Fitting a minibinder to a DUF1934 domain

A protein surface built from beta strands poses a mixed chemical problem: a partner must cover greasy side chains while satisfying the charges and backbone groups that it takes away from water. The site on the DUF1934 domain-containing protein from Sharpea was such a surface, and its partner was a 64-residue helical minibinder. None of these binders was made or assayed, so all structures and binding effects are predictions.

Target sequence: MNKKYIYKSVINHGSFKESVSYEEKGKYHYDQGNHVVKFVSNGEKFEISYNDHHVSLKHGQSNLFLSTFEEIENDYVTQYGVMHLTTRVLKLESAENKLSLIYELVVQGEVVSTVYIMLRGQELSDEA

Starting binder: QNVAKAKSLLGFAAFQNPKPEEVVRQLKKHFSKEEIRIVLEWLKSQKVDNPDAKELIRRLEKLV

The predicted pose of the binder on its target:
């Protein structure tokens, strides 16, 4: 199903913050208990799969897994190398057209970043 | 100091903004020369063979 998506992310590194905002046409489907959202922004493919407890964030070769039940160790593959990261979810709100997520990135026992993500979907008005 | 922080900030740059030019801009803005040297050594240790990694290493070598 085709939708318009607004994706916003703020990453707080302590000493500085970064933010991105994308608005793209994307595709939605529901698969095995997960909301699955796919869009392309600036030539890069995003796939976000989520429910009330779990989130998978895919971007290019990178995949980050998050859970409200436990901290997850990730071998996070990037174009520059592999990072051993632990994710800790602070807040997760999930609906068909909404993902609101706050998580921490933990490296060697230290919180190094706090990430805020908001994904909003809406049906395209020219449908039908 | 904060080798884990420098590695995480590099990981952020790769995740949110994969272009070497933007990674360099962020590192120059927020990191000391010594911190950039730590990031550079991590990058070299990864032994990644692609154009973006090579370009990032090349640019950072000019800064240290």
């Amino acid at each position: 199903m085709n939708k318009k998506y607004i994706y916003k992310s703020v990453i707080n590194h302590g000493s500085f913050k970064e933010s991105v905002s994308y608005e793209e046409k994307g595709k939605y489907h529901y698969d095995q208990g997960n909301h699955v959202v796919k869009f392309v922004s600036n030539g890069e493919k995003f796939e976000i799969s989520y429910n009330d407890h779990h989130v998978s964030l895919k971007h290019g070769q990178s995949n980050l897994f998050l859970s409200t039940f436990e901290e997850i160790e990730n071998d996070y593959v990037t174009q520059y190398g592999v990072m051993h990261l632990t994710t800790r979810v602070l807040k997760l709100e999930s609906a068909e057209n909404k993902l609101s997520l706050i998580y921490e990135l933990v490296v060697q026992g230290e919180v190094v970043s706090t990430v805020y993500i908001m994904l909003r979907g809406q049906e395209l008005s020219d449908e039908a | 100091q904060n080798v884990a922080k420098a590695k995480s900030l590099l990981g952020f740059a790769a995740f949110q903004n994969p272009k070497p030019e933007e990674v360099v801009r962020q590192l120059k803005k927020h990191f000391s020369k010594e911190e950039i040297r730590i990031v550079l050594e991590w990058l070299k240790s990864q032994k990644v063979d692609n154009p973006d990694a090579k370009e990032l290493i090349r640019r950072l070598e000019k800064l240290v």

Each variant was built on, and compared with, the best design so far. Residues belong to the binder unless identified as the target's.

With leucine in place of Gly11 and arginine in place of Gln16, the modelled interaction got stronger, and both substitutions were kept. Both loop positions went from glancing contacts to no steady ones, while Asp52 settled against target Tyr80. These contacts did not clearly explain the gain.

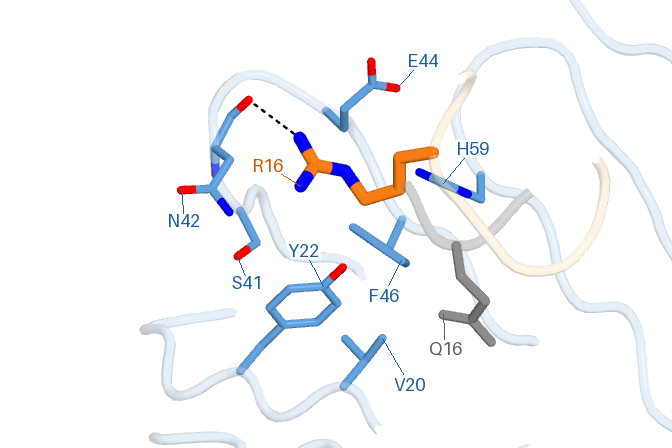
Arginine (orange) in place of Gln16 (gray), with target residues in blue, including Val20 and Tyr22. These views use one predicted model apiece and draw its polar contacts as dashes; a bond that most other predictions lack is treated as absent in the text.

Asparagine in place of Pro20, with tyrosine in place of Asp52, gave far lower predicted affinity. Pro20 had grazed target Tyr80, while Asp52 had leaned on that ring and hydrogen-bonded to target Gln79. The variant could not be placed reliably on the target, leaving the cause unknown.

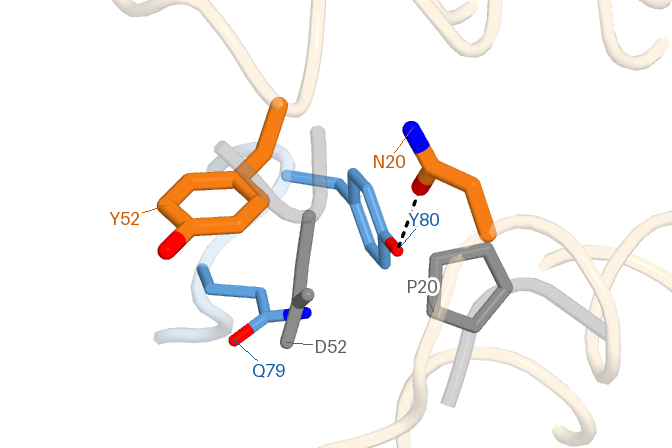
Tyrosine in place of Asp52 and asparagine in place of Pro20, with target Gln79 and Tyr80.

A variant with isoleucine in place of Leu10 and methionine in place of Asp52 was predicted to bind more weakly. Ile10, in the first helix, reached target Tyr80, but Met52, in the fourth, only skimmed it and lacked the hydrogen bond to target Gln79. Losing that polar link may have contributed.

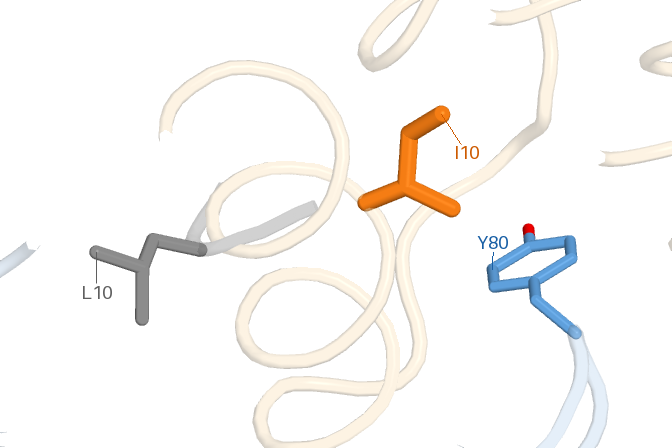
Isoleucine in place of Leu10 near target Tyr80, with the old binder overlaid on the new pose.

Aspartate in place of Glu21 and asparagine in place of Asp52 were together predicted to be neutral, and were not kept. Position 21 made no steady contact either way. Asn52 preserved the contacts with target Gln79 and Tyr80, suggesting that hydrogen bonding mattered more here than charge.

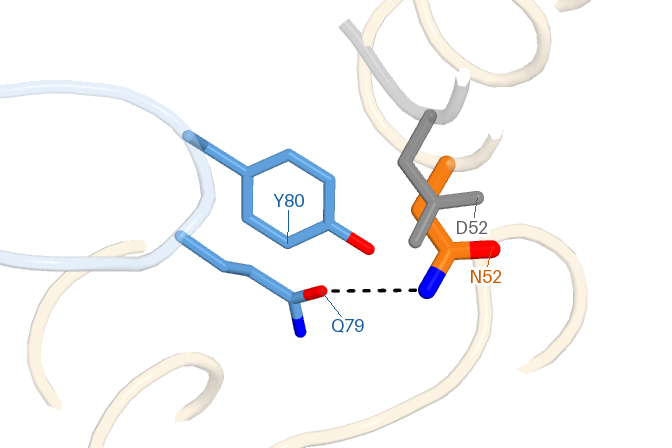
Asparagine in place of Asp52, beside target Gln79 and Tyr80.

Serine in place of Asn2 and proline in place of Ala13 raised predicted affinity and were carried forward. Both loop positions acquired partners as the binder shifted: Ser2 hydrogen-bonded to target Glu110, and the nonpolar Pro13 ring met target Leu105. The first helix also gained contacts with target Glu110 and Val112. Either substitution could have driven the change.

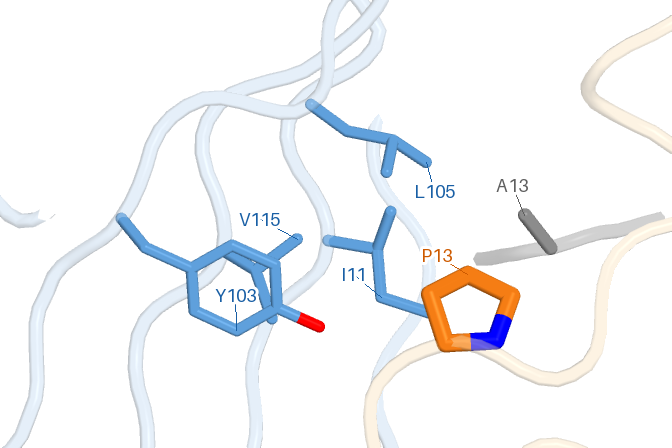
Proline in place of Ala13 near target Ile11 and Leu105, with the old binder overlaid on the new pose.

Asparagine in place of Trp42, with leucine in place of Val48, made the modelled interaction much weaker. The broad indole in the third helix had covered target Gly81 and Met83, whereas asparagine held no steady contact. Leu48 lay closer against target Tyr80 and Gly81, apparently without compensating.

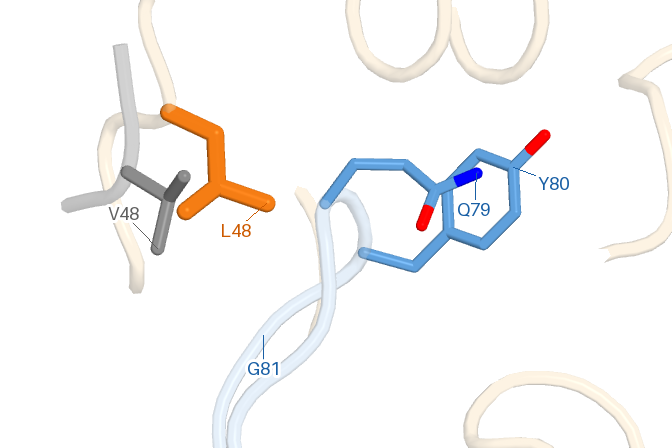
Leucine in place of Val48, beside target Gln79, Tyr80 and Gly81.

Glutamine in place of Val3 and leucine in place of Pro20 were jointly predicted to be strongly deleterious. Position 3 lost a faint contact with target Gln108, and position 20 still only grazed target Tyr80. These local changes explained little, although the first helix also lost contacts with target Glu110, Val112 and Tyr80.

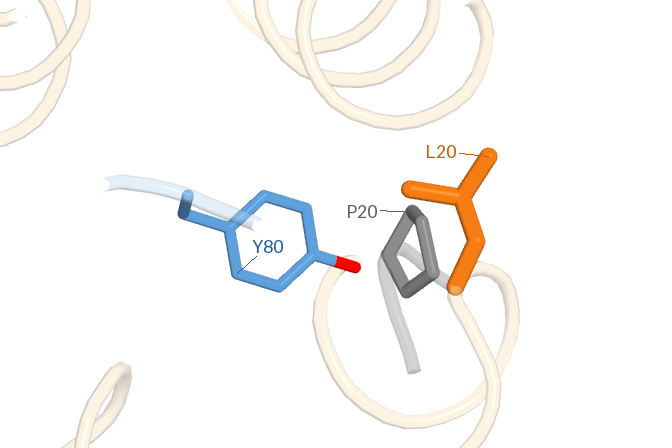
Leucine in place of Pro20, near target Tyr80.

With methionine in place of Ala14 and tyrosine in place of Val48, predicted affinity was far lower. Ala14 had nestled against target Ile11 and Ile117, its backbone hydrogen-bonded to target Tyr7 and Ser9. Methionine touched target Leu57 instead, perhaps being too long to let the backbone seat. Tyr48 spread over target Gln79 through Gly81, but Phe12 lost contacts.

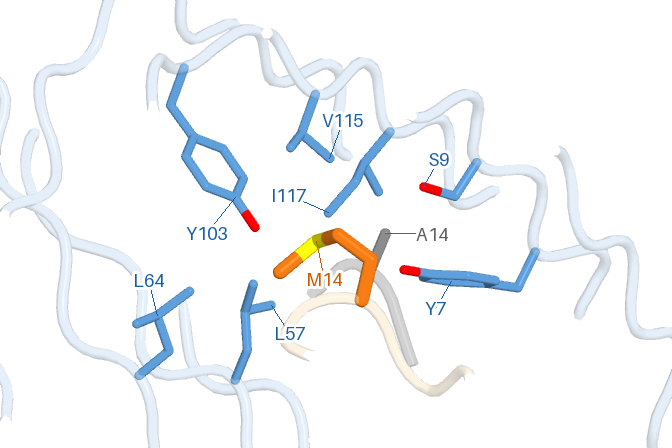
Methionine in place of Ala14, among target Tyr7, Ser9, Leu57 and Ile117.

A variant carrying methionine in place of Gln1 and glutamine in place of Arg16 was predicted to bind much more weakly. Position 1 traded a hydrogen bond to target Ser15 for contact with target Phe16. Neutral Gln16 still touched target Val20 but could not reproduce arginine's salt bridge to target Glu18, a plausible part of the loss.

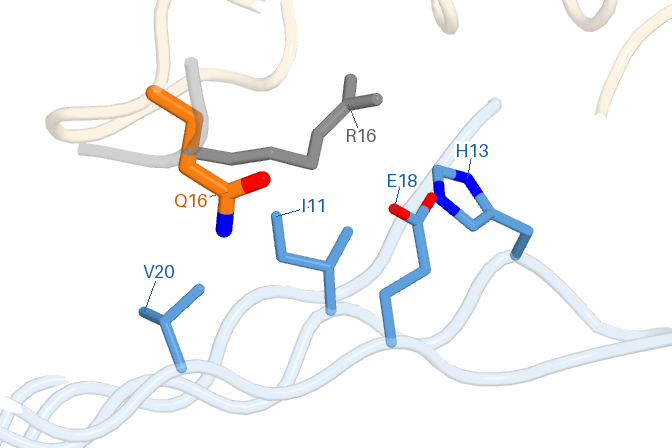
Glutamine in place of Arg16, near target Ile11, Glu18 and Val20.

Leucine in place of both Lys5 and Val48 greatly weakened the modelled interaction. Position 5 moved from target Val112 to target His13, and Ser2 and Ala4 let go of target Glu110. A positive side chain may suit that acidic neighborhood better, although Leu48, again lying against target Tyr80 and Gly81, could also have been responsible.

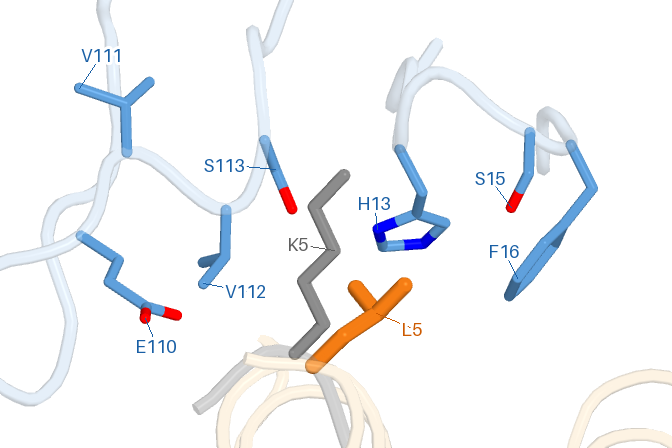
Leucine in place of Lys5, with target His13, Glu110 and Val112.

Aspartate in place of Leu11, with valine in place of Pro20, lowered predicted affinity sharply. By this stage Leu11 sat among target Tyr76, Met83, Leu85 and Leu105. Aspartate left this hydrophobic patch for target Thr78, probably because burying a carboxylate is costly. Val20, like proline, only brushed target Tyr80.

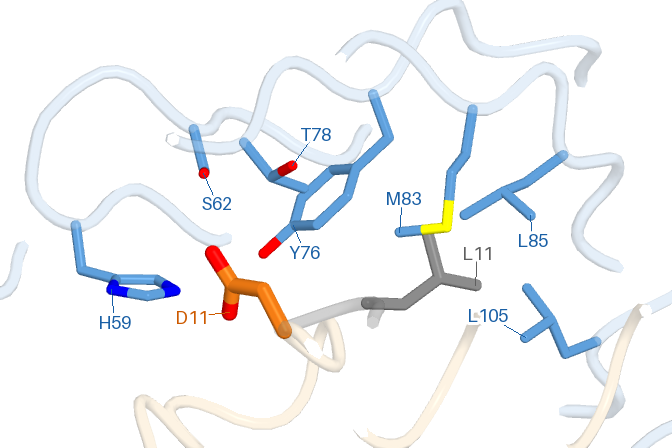
Aspartate in place of Leu11, with target Tyr76, Thr78, Met83 and Leu85.

Valine in place of Pro13 and tyrosine in place of Trp42 were predicted to be highly deleterious as a pair. The binder shifted, taking position 13 from target Leu105 to target Tyr76 and Met83. Tyr42 hydrogen-bonded to the backbone of target Val82 but lost the indole's nonpolar contacts. Reduced loop rigidity and reduced coverage were both plausible causes.

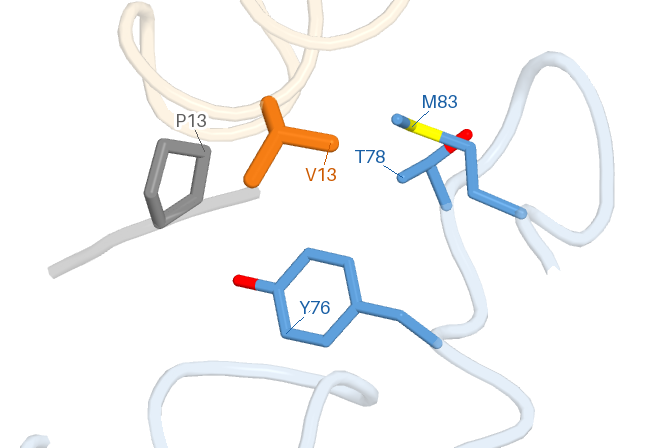
Valine in place of Pro13 near target Tyr76 and Met83, with the old binder overlaid on the new pose.

With glycine in place of Phe12 and proline in place of Ala14, the binder was predicted to bind more tightly and became the best design so far. Glycine gave up the ring's contacts with target His59, Tyr76 and Gln79. Pro14 retained a backbone hydrogen bond to target Tyr7 and fitted against target Leu57, Val115 and Ile117. A flexible glycine ahead of two rigid prolines may have helped the loop seat.

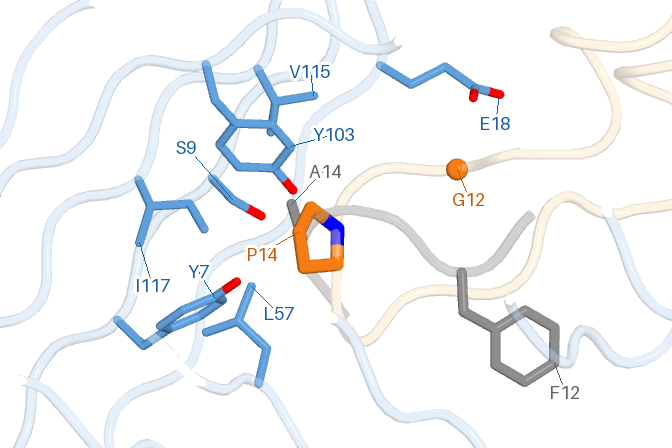
Proline in place of Ala14 and glycine in place of Phe12, with target Tyr7, Glu18, Leu57 and Ile117.

Aspartate in place of Leu11, now with isoleucine in place of Leu56, made the modelled interaction far weaker. Position 56 stayed against target Tyr80, while Asp11 abandoned target Tyr76, Met83 and Leu85 for target Thr78 and Tyr80. The repetition supported the inference that this patch disfavored a negative charge.

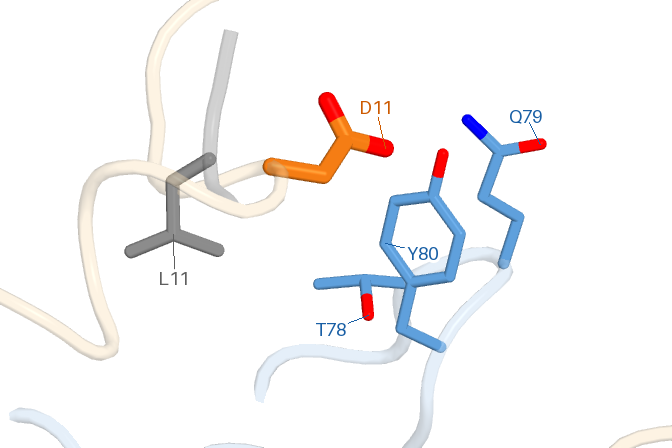
Aspartate in place of Leu11 near target Thr78 and Tyr80, with the old binder overlaid on the new pose.

Valine in place of Leu11 and glutamate in place of Lys19 left predicted affinity about the same and were not adopted. Valine retained the contacts with target Tyr76, Met83 and Leu85, so a smaller hydrophobic side chain seemed sufficient. Position 19 remained at the fringe of target Tyr80.

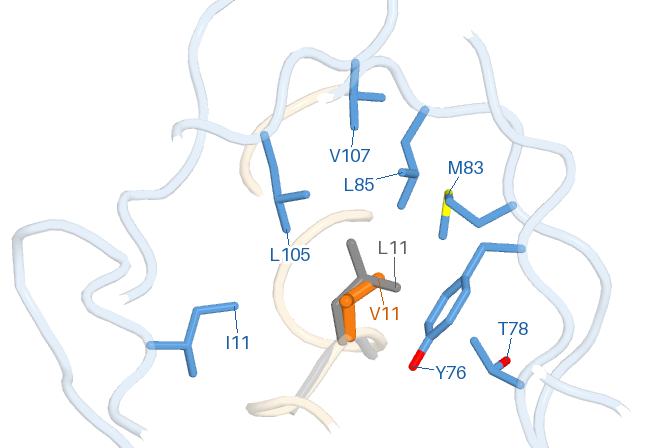
Valine in place of Leu11, among target Tyr76, Met83 and Leu85.

Leucine in place of Arg16, combined with valine in place of Gln26, was predicted to be deleterious. Position 26, in the second helix, still touched target Phe16. Leu16 lost the salt bridge to target Glu18 and only skimmed target Val20, again suggesting a role for arginine's charge.

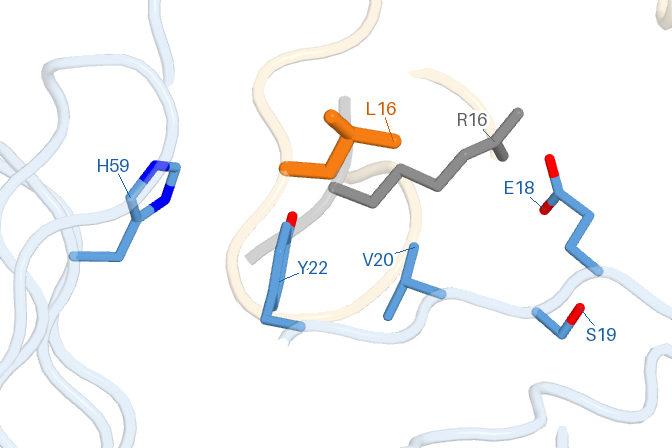
Leucine in place of Arg16, near target Glu18, Val20 and Tyr22.

Histidine in place of Ser2 and tryptophan in place of Gly12 gave much lower predicted affinity. Neither new residue found a steady partner. The serine's hydrogen bond to target Glu110 disappeared, as did first-helix contacts with target Gln108 and Glu110. The added bulk may have displaced this part of the binder.

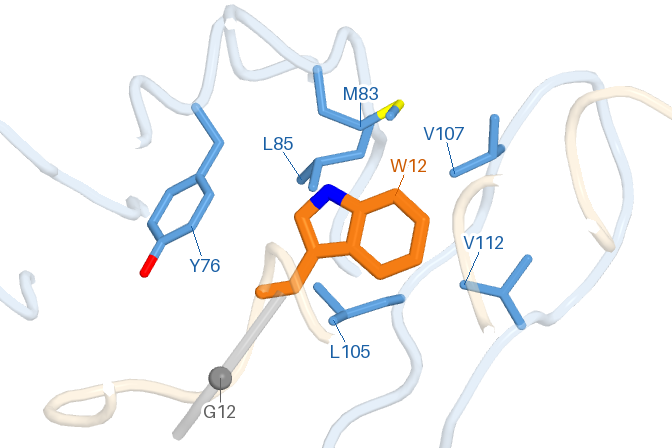
Tryptophan in place of Gly12, with target Tyr76, Met83 and Leu105 and the old binder overlaid on the new pose.

With arginine in place of Lys5 and valine in place of Leu43, the modelled interaction got stronger, and both were kept. Lysine had simply rested against target Glu110 and Val112. Arginine, whose guanidinium can donate several hydrogen bonds, formed a salt bridge with target Glu110 and bonded to the backbone of target Val111 and Val112. Val43 largely withdrew from target Tyr80, making arginine the likelier, though unproven, source of the gain.

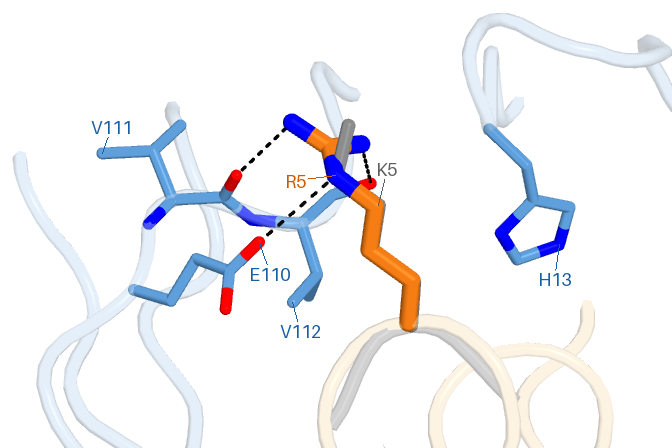
Arginine in place of Lys5, beside target Glu110, Val111 and Val112.

This variant was the best overall, with a confidently modelled interface and far higher predicted affinity than the starting binder. It carried Ser2, Arg5, Leu11, Gly12, Pro13, Pro14, Arg16 and Val43.

Final binder: QSVARAKSLLLGPPFRNPKPEEVVRQLKKHFSKEEIRIVLEWVKSQKVDNPDAKELIRRLEKLV

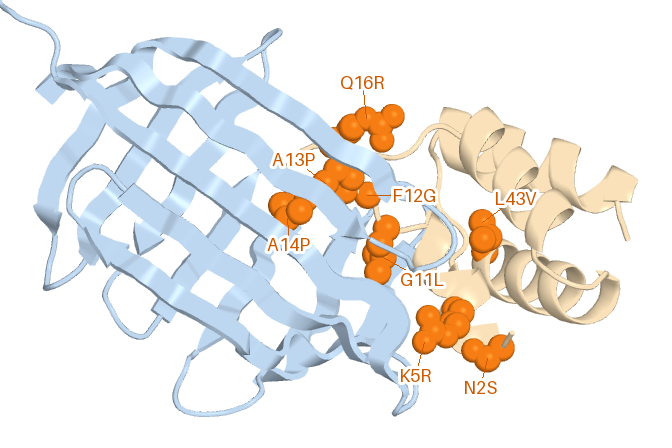
The final complex, with the target pale blue, the binder pale orange and the substituted side chains as orange spheres.

Because substitutions came in pairs, the preferences of single positions remained inferences. The predictions favored a binder loop fitted closely to the target's strands, with leucine or valine at position 11 against target Tyr76, Met83 and Leu85, followed by glycine and two prolines. Next to these, the unvaried Phe15 lay among target Tyr7, Phe39, Phe46, Ile48 and Leu57. Around this nonpolar core, they favored arginine at position 16 for target Glu18, and arginine at 5 with serine at 2 for target Glu110. Along target Gln79 through Met83, they favored tryptophan at 42 and aspartate or asparagine at 52. The changes to avoid, judging from variants predicted to bind more weakly, were a carboxylate at 11, a long side chain at 14, loss of positive charge at 5 or 16, and a smaller residue at 42. Replacing Pro20 or enlarging Val48 also always accompanied much lower predicted affinity.